Target: the CdiI immunity protein domain-containing protein from Brenneria.

Target sequence: MDDYPLLRNLIGAYFNQDIDIIAGTDSFEGQVEYYLADASEGFLRALTAEMDEFEARHPGELDDAFMQTFHPEVEIDDVGQFFADFRAIIQSKRNV

Starting nanobody (VHH), numbered sequentially along the chain: EVQLVESGGGLVQAGGSLRLSCVASGIASIGGFLAWYRQPPGNERDWVATIFGVFATYADSVKGRFTVSRDNAKNTLYLQMNSLEPEDTATYYCWDVDNAIWGQGTLVTVSS

Predicted starting complex, target first:
Amino acid sequence: MDDYPLLRNLIGAYFNQDIDIIAGTDSFEGQVEYYLADASEGFLRALTAEMDEFEARHPGELDDAFMQTFHPEVEIDDVGQFFADFRAIIQSKRNV
Amino acid sequence: EVQLVESGGGLVQAGGSLRLSCVASGIASIGGFLAWYRQPPGNERDWVATIFGVFATYADSVKGRFTVSRDNAKNTLYLQMNSLEPEDTATYYCWDVDNAIWGQGTLVTVSS
Repeated sequence: MDDYPLLRNLIGAYFNQDIDIIAGTDSFEGQVEYYLADASEGFLRALTAEMDEFEARHPGELDDAFMQTFHPEVEIDDVGQFFADFRAIIQSKRNV
Repeated sequence: EVQLVESGGGLVQAGGSLRLSCVASGIASIGGFLAWYRQPPGNERDWVATIFGVFATYADSVKGRFTVSRDNAKNTLYLQMNSLEPEDTATYYCWDVDNAIWGQGTLVTVSS
């Protein structure tokens, strides 16, 4: 399924022009942690799987495909790095 | 036994409104990330809306007309559908990501 509902919620509902007000911080890590504050392991696994699938389906065109699919309100210059940074924060939640 | 049961579907004229419910049973709480999908007759299942906490998103075709909400005390997900169009005719399904379950669906028919 090419709907990506978890990514659509993250990008469409959360990472918008008001994100610093919503999250109460300018830092990317703080913004991600606010969104994931109550996320279950099932949600984190599903979100990570969507990121993996999106990357796998768009080799060499990840940034353009992301912009055309999700129409983010804020600029995400390097989607691969965005996903990598997001995964790193998820990994830090899973560690002790 | 874990179940999601949709209700509130029916026949409605164009311009009308319906409110769908999705009630979870067999679990302590409905999941944090919930979605509505719909399957028009003879077509694939399409995403309609998601809600995660207070964050809701909508497909472009329903934005401004449909509102998703939840009542955690009742383990219930809602979809308020206003300004219905014949193109909204479909079986509507709820999906709970955290518990990995789908509802059985409720039919909405919008007549012109």

Nothing was measured in the lab; all structures and binding outcomes here were computed.

## Variant 1: I51L

With the CDR2 mutation I51L, the binder was predicted to underperform the starting design, which remained the baseline. I51 only grazed target N9, and the variant could not be placed reliably on the target. So marginal a contact did not explain the loss.

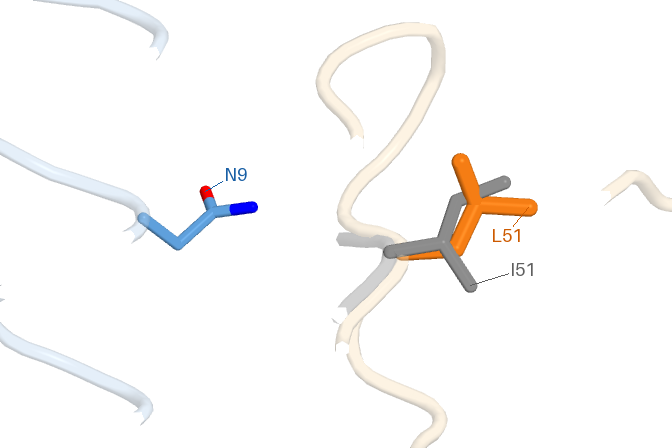
I51L beside target N9, with the old side chain in gray, the new one in orange and target residues in blue. The close-ups each come from a single predicted structure, whose polar contacts are dashed; the text follows the consensus of the predictions, so the two can differ.

## Variant 2: F33I

According to the structural model, F33I in CDR1 decreased binding. The F33 ring had rested against target helix residues P5, L6, N9 and F43, whereas the variant had no dependable binding pose. The smaller isoleucine probably could not cover this largely nonpolar patch.

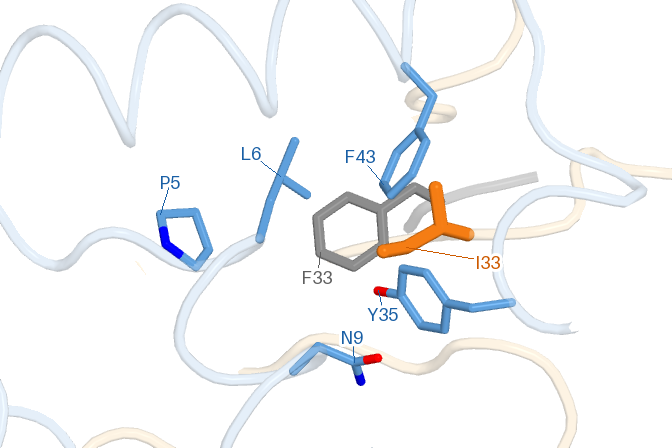
F33I with target P5, L6, N9, Y35 and F43.

## Variant 3: F55R

Compared with the baseline, F55R in CDR2 was predicted to enhance affinity greatly, and it was carried forward. Like phenylalanine, arginine hydrogen-bonded through its backbone to target N9 and lay against A13, Y14 and I22. It gave up target Y35 but added a hydrogen bond to the A13 backbone, plausibly because its long side chain combines a nonpolar stem with a hydrogen-donating tip. Nearby, binder F52 gained packing and a backbone hydrogen bond with target Y14, while binder T50 shifted its packing from target P5 to N9.

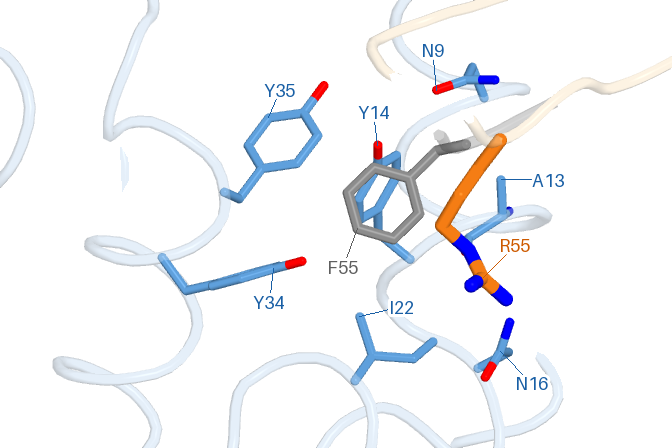
F55R with target N9, A13, Y14, I22 and Y35.

## Variant 4: T57Y

For predicted binding, T57Y in CDR2 was very harmful. T57 had hydrogen-bonded to target N9 and sat against N9 and G12. No reliable complex emerged with tyrosine, so trouble accommodating the larger ring was only a possible explanation.

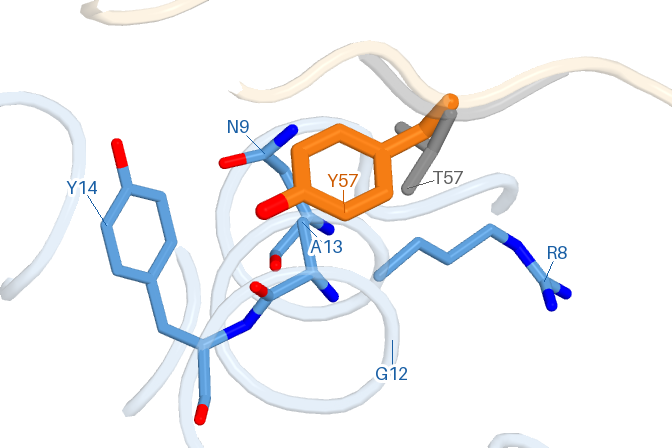
T57Y laid onto the earlier design's pose, with target R8, N9, G12, A13 and Y14.

## Variant 5: R55M

As long as it carried R55M, the binder was expected to fall far short of the baseline. Its placement on the target became uncertain. Methionine is long and flexible like arginine, but its side chain cannot donate a hydrogen bond to the target A13 backbone, which may have contributed.

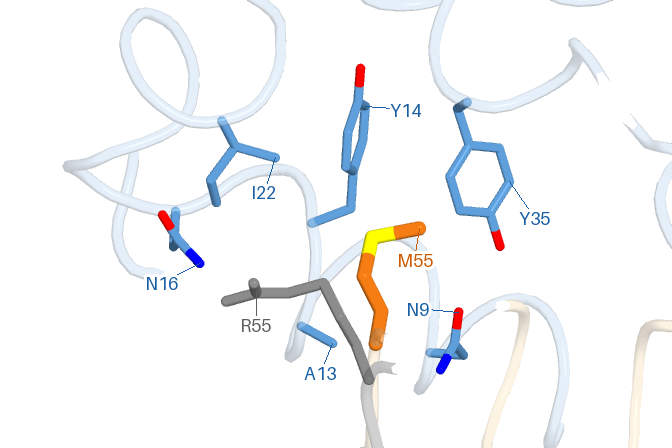
R55M with target N9, A13, Y14 and I22.

## Variant 6: T50L

In the model, T50L in CDR2 sharply decreased binding. T50 had packed against target N9, and the variant yielded no trustworthy pose. A bulkier side chain with no hydroxyl may have fitted poorly beside that polar asparagine.

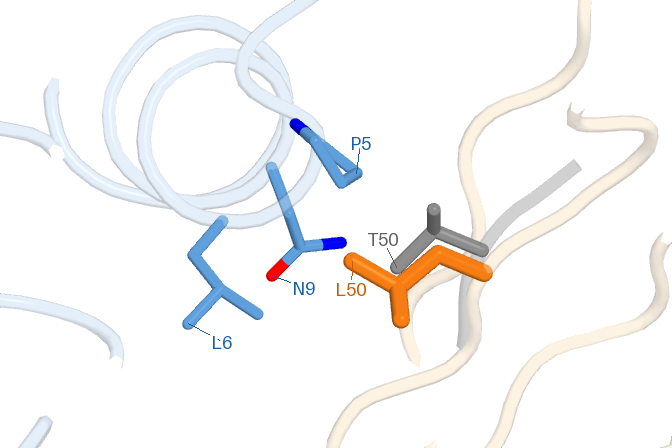
T50L with target P5, L6 and N9.

## Variant 7: G53K

Relative to the baseline, G53K in CDR2 was predicted to raise affinity, and it was kept alongside F55R. Glycine had only brushed target Y14, whereas lysine hydrogen-bonded to the backbone of target Y35 and A37. Its amine probably suited the carbonyl groups exposed where this helix gives way to a loop.

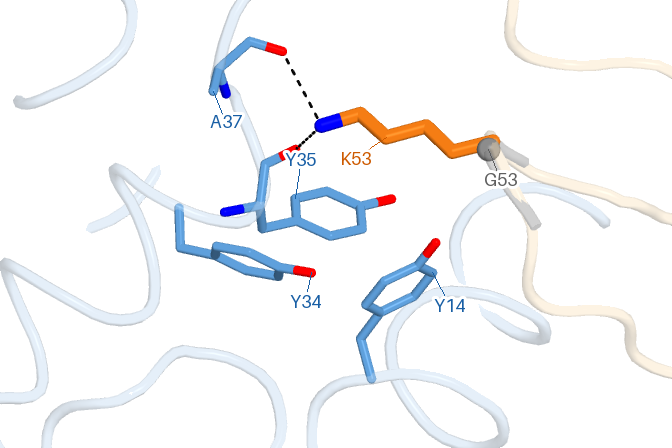
G53K with target Y14, Y34, Y35 and A37.

## Variant 8: I51Q

For computed binding, I51Q was highly detrimental. Neither residue made steady contact with the target. Binder K53 lost its hydrogen bond to the target Y35 backbone and instead packed against Y14 and Y35, while binder V54 gained a backbone hydrogen bond to target Y14. The effect looked indirect, perhaps arising from a change in the shape of CDR2.

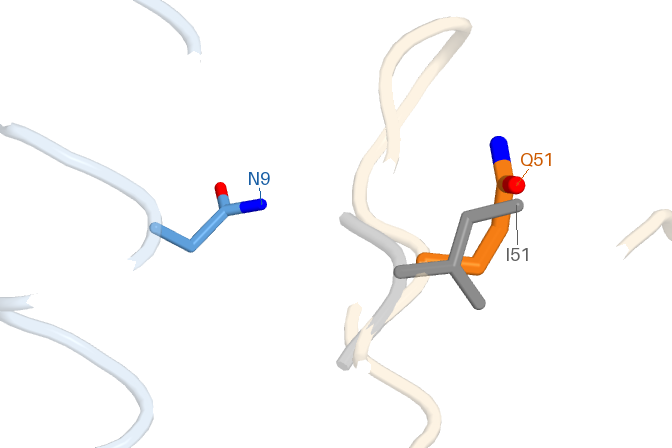
I51Q with target N9.

## Variant 9: F33D

With F33D included, the binder was predicted to trail the baseline by a wide margin. Aspartate kept contact with target F43 but lost P5, L6 and N9, and binder K53 lost its bond to the target Y35 backbone. A short, charged side chain was probably a poor match for this hydrophobic surface.

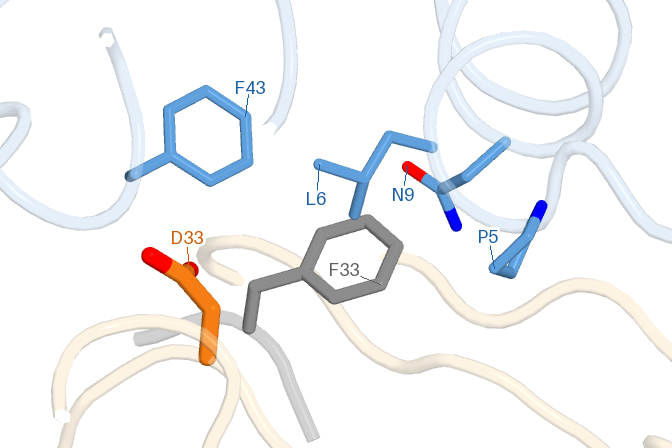
F33D with target P5, L6, N9 and F43.

## Variant 10: R55P

The model indicated that R55P greatly decreased binding. Proline retained none of arginine's contacts with target N9, A13, Y14 and I22. Binder F33 also left target P5, and binder K53 and T57 lost hydrogen bonds, although K53 and V97 found some new packing. Proline's rigid ring and missing backbone NH may both have disrupted the loop's fit.

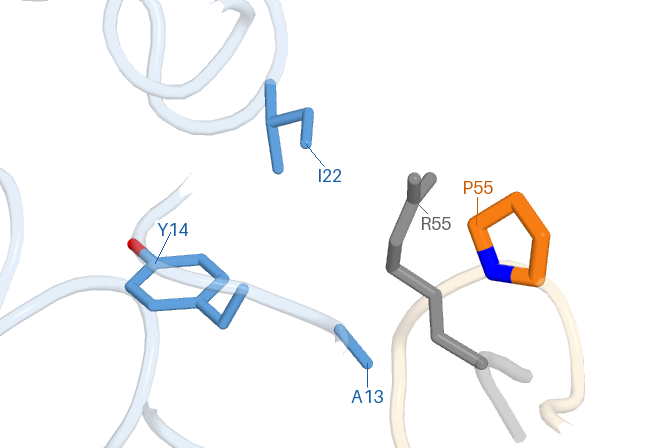
R55P with target A13, Y14 and I22.

## Variant 11: T57Y with K53 present

Compared with a baseline that now contained K53, T57Y was predicted to enhance affinity, and it was adopted. Tyrosine kept the packing against target N9 and G12 and reached R8, giving up A13 and the hydrogen bond to N9. Binder T50 now hydrogen-bonded to that asparagine, and framework Y37 met target D3. The ring probably gave broader cover over the helix, where target G12 leaves room.

The same mutation had fared very badly in variant 4, which differed only in lacking G53K. Lysine may have steadied the binding pose enough to accommodate the ring.

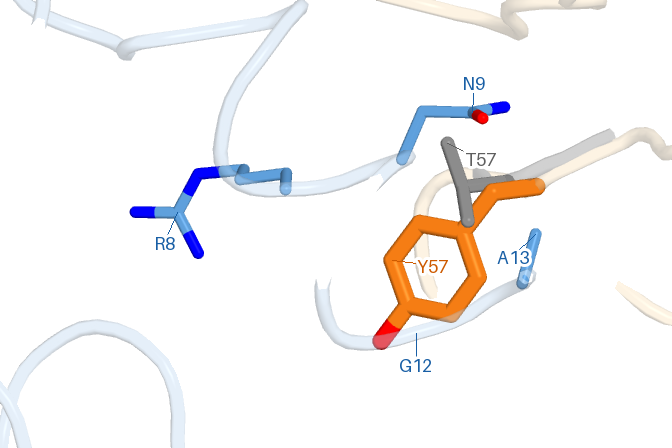
T57Y with target R8, N9, G12 and A13.

## Variant 12: R55W

For modelled binding, R55W was harmful. Tryptophan kept the backbone hydrogen bond to target N9 and packed against Y14, Y34 and Y35, but lost I22 and all contact with A13. Binder F52 lost its hold on target Y14, and binder K53 its bond to the target Y34 backbone. New packing by binder W47 and Y57 apparently did not compensate.

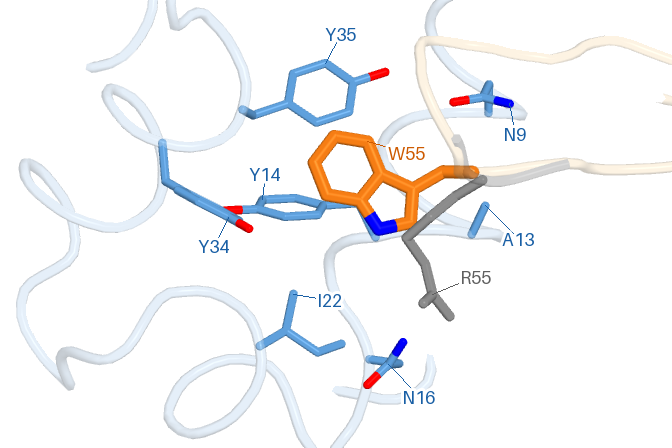
R55W with target N9, A13, Y14, I22, Y34 and Y35.

## Variant 13: F52Y

With F52Y in CDR2, the binder was expected to track the baseline closely, and F52 stayed. Both rings lay against target Y14, Y35 and F43, and both residues made a backbone hydrogen bond to Y14. Tyrosine added a bond to the target Y35 backbone, which perhaps only repaid the cost of removing water from its hydroxyl.

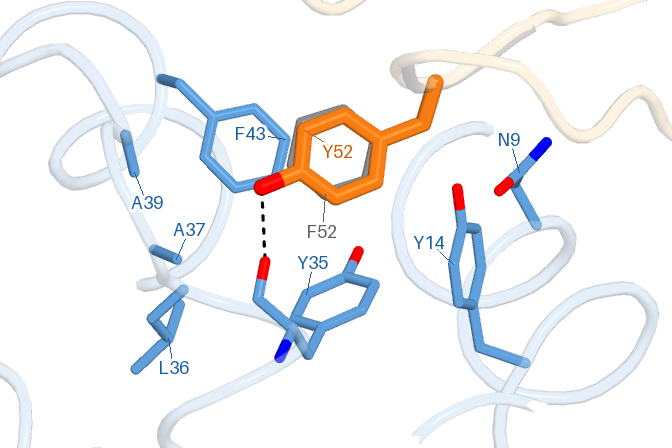
F52Y with target Y14, Y35 and F43.

## Variant 14: R55F

According to the model, the reversion R55F decreased binding. Phenylalanine regained target Y35 but lost the packing and hydrogen bond with A13. Binder F52 again lost target Y14, and binder Y37 stopped packing against target D3. This largely mirrored variant 3 and suggested that arginine also helped to seat its neighbours.

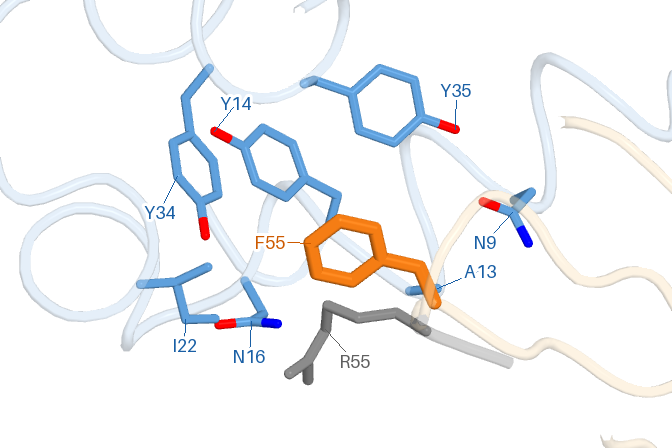
R55F with target N9, A13, Y14, I22 and Y35.

## Variant 15: F33S

Against the baseline, F33S was predicted to reduce affinity. Serine reached only target F43, losing P5, L6 and N9. Binder W47 and T50 picked up contacts with target P5, but binder Y37 lost a hydrogen bond to target D3. These adjustments seemingly could not replace the ring's coverage.

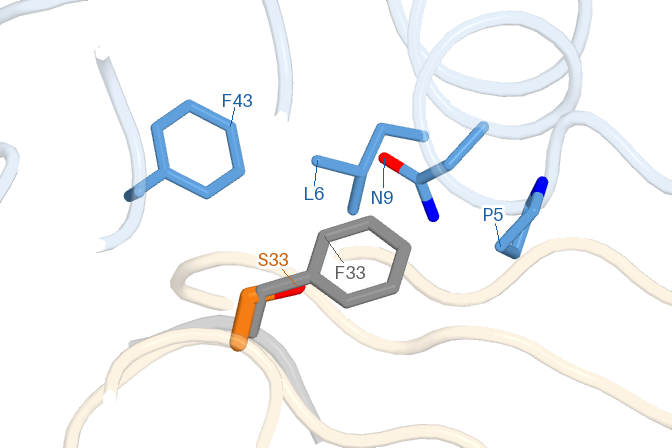
F33S with target P5, L6, N9 and F43.

## Variant 16: Y57S

For predicted binding, Y57S was very damaging. Serine touched and hydrogen-bonded to target N9 but no longer reached R8 or G12, and binder T50 lost its own bond to that asparagine. Covering the helix appeared to matter more here than a direct hydrogen bond.

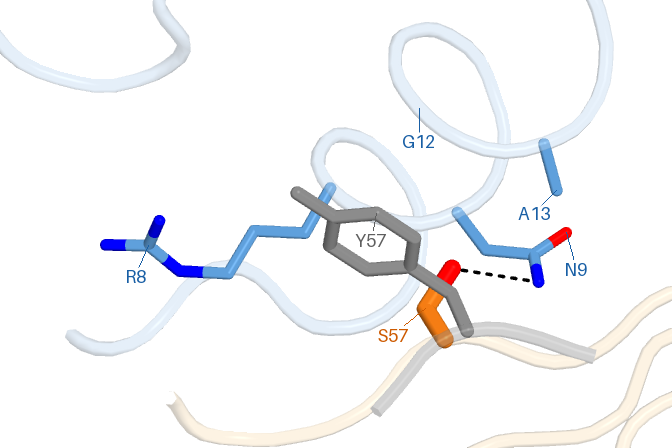
Y57S with target R8, N9, G12 and A13.

## Variant 17: I51V

Carrying I51V, the binder was predicted to stay level with the baseline, so I51 was retained. Both residues only skimmed target N9. Valine, like isoleucine and unlike leucine or glutamine, branches at the beta carbon, which may have preserved the local structure.

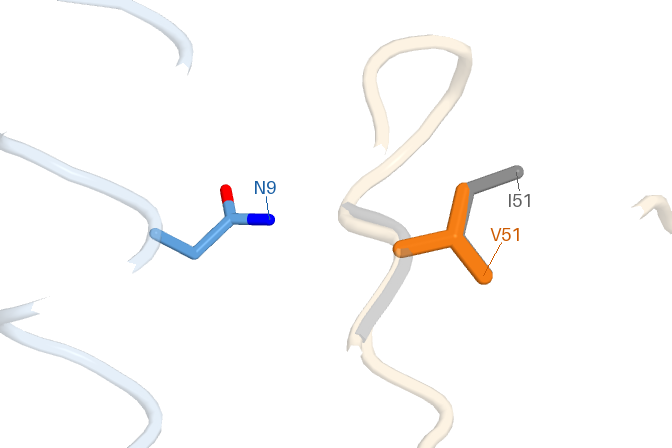
I51V with target N9.

## Variant 18: V54I

In the structural model, V54I in CDR2 left binding essentially unaffected, and it was not adopted. Either residue made only glancing contact with target Y14, so the extra carbon probably had little to engage.

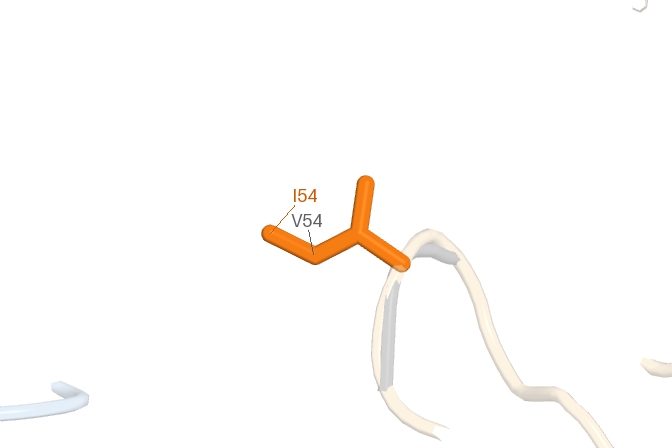
V54I, with no target residue close enough to be drawn.

## Final design and target preferences

The best design was variant 11, which combined G53K, F55R and T57Y. It was predicted to bind far better than the starting nanobody, and its interface was modelled with confidence.

Final sequence: EVQLVESGGGLVQAGGSLRLSCVASGIASIGGFLAWYRQPPGNERDWVATIFKVRAYYADSVKGRFTVSRDNAKNTLYLQMNSLEPEDTATYYCWDVDNAIWGQGTLVTVSS

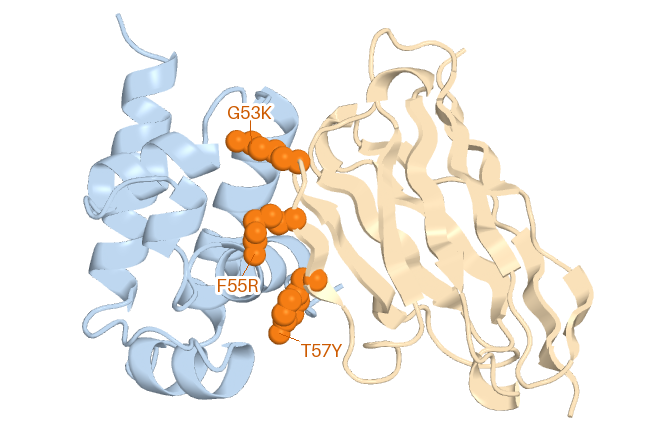
The whole final complex, with the target in pale blue, the binder in pale orange and the side chains changed from the start as orange spheres.

The predictions favored a binder that covered the target's helices with aromatic rings and reached its backbone with long hydrogen-bond donors. Binder F33 spanned target P5, L6, N9 and F43, and either phenylalanine or tyrosine at binder position 52 covered target Y14, Y35 and F43. Binder R55 bonded to the target A13 backbone, and binder K53 to the backbone of target Y34, Y35 and A37. Tyrosine at binder position 57 lay over target R8, N9 and G12, but was favored only with K53 present. Small, polar T50 on the binder suited target N9. Framework Y37, W47 and W102 and CDR3 W95, V97 and D98 completed the interface, though none was varied.

The predictions disfavored smaller or charged residues at binder position 33, leucine at 50, serine at 57 and every tested replacement for R55, especially methionine and proline. They also favored keeping a beta-branched, hydrophobic residue at 51, even though it hardly met the target.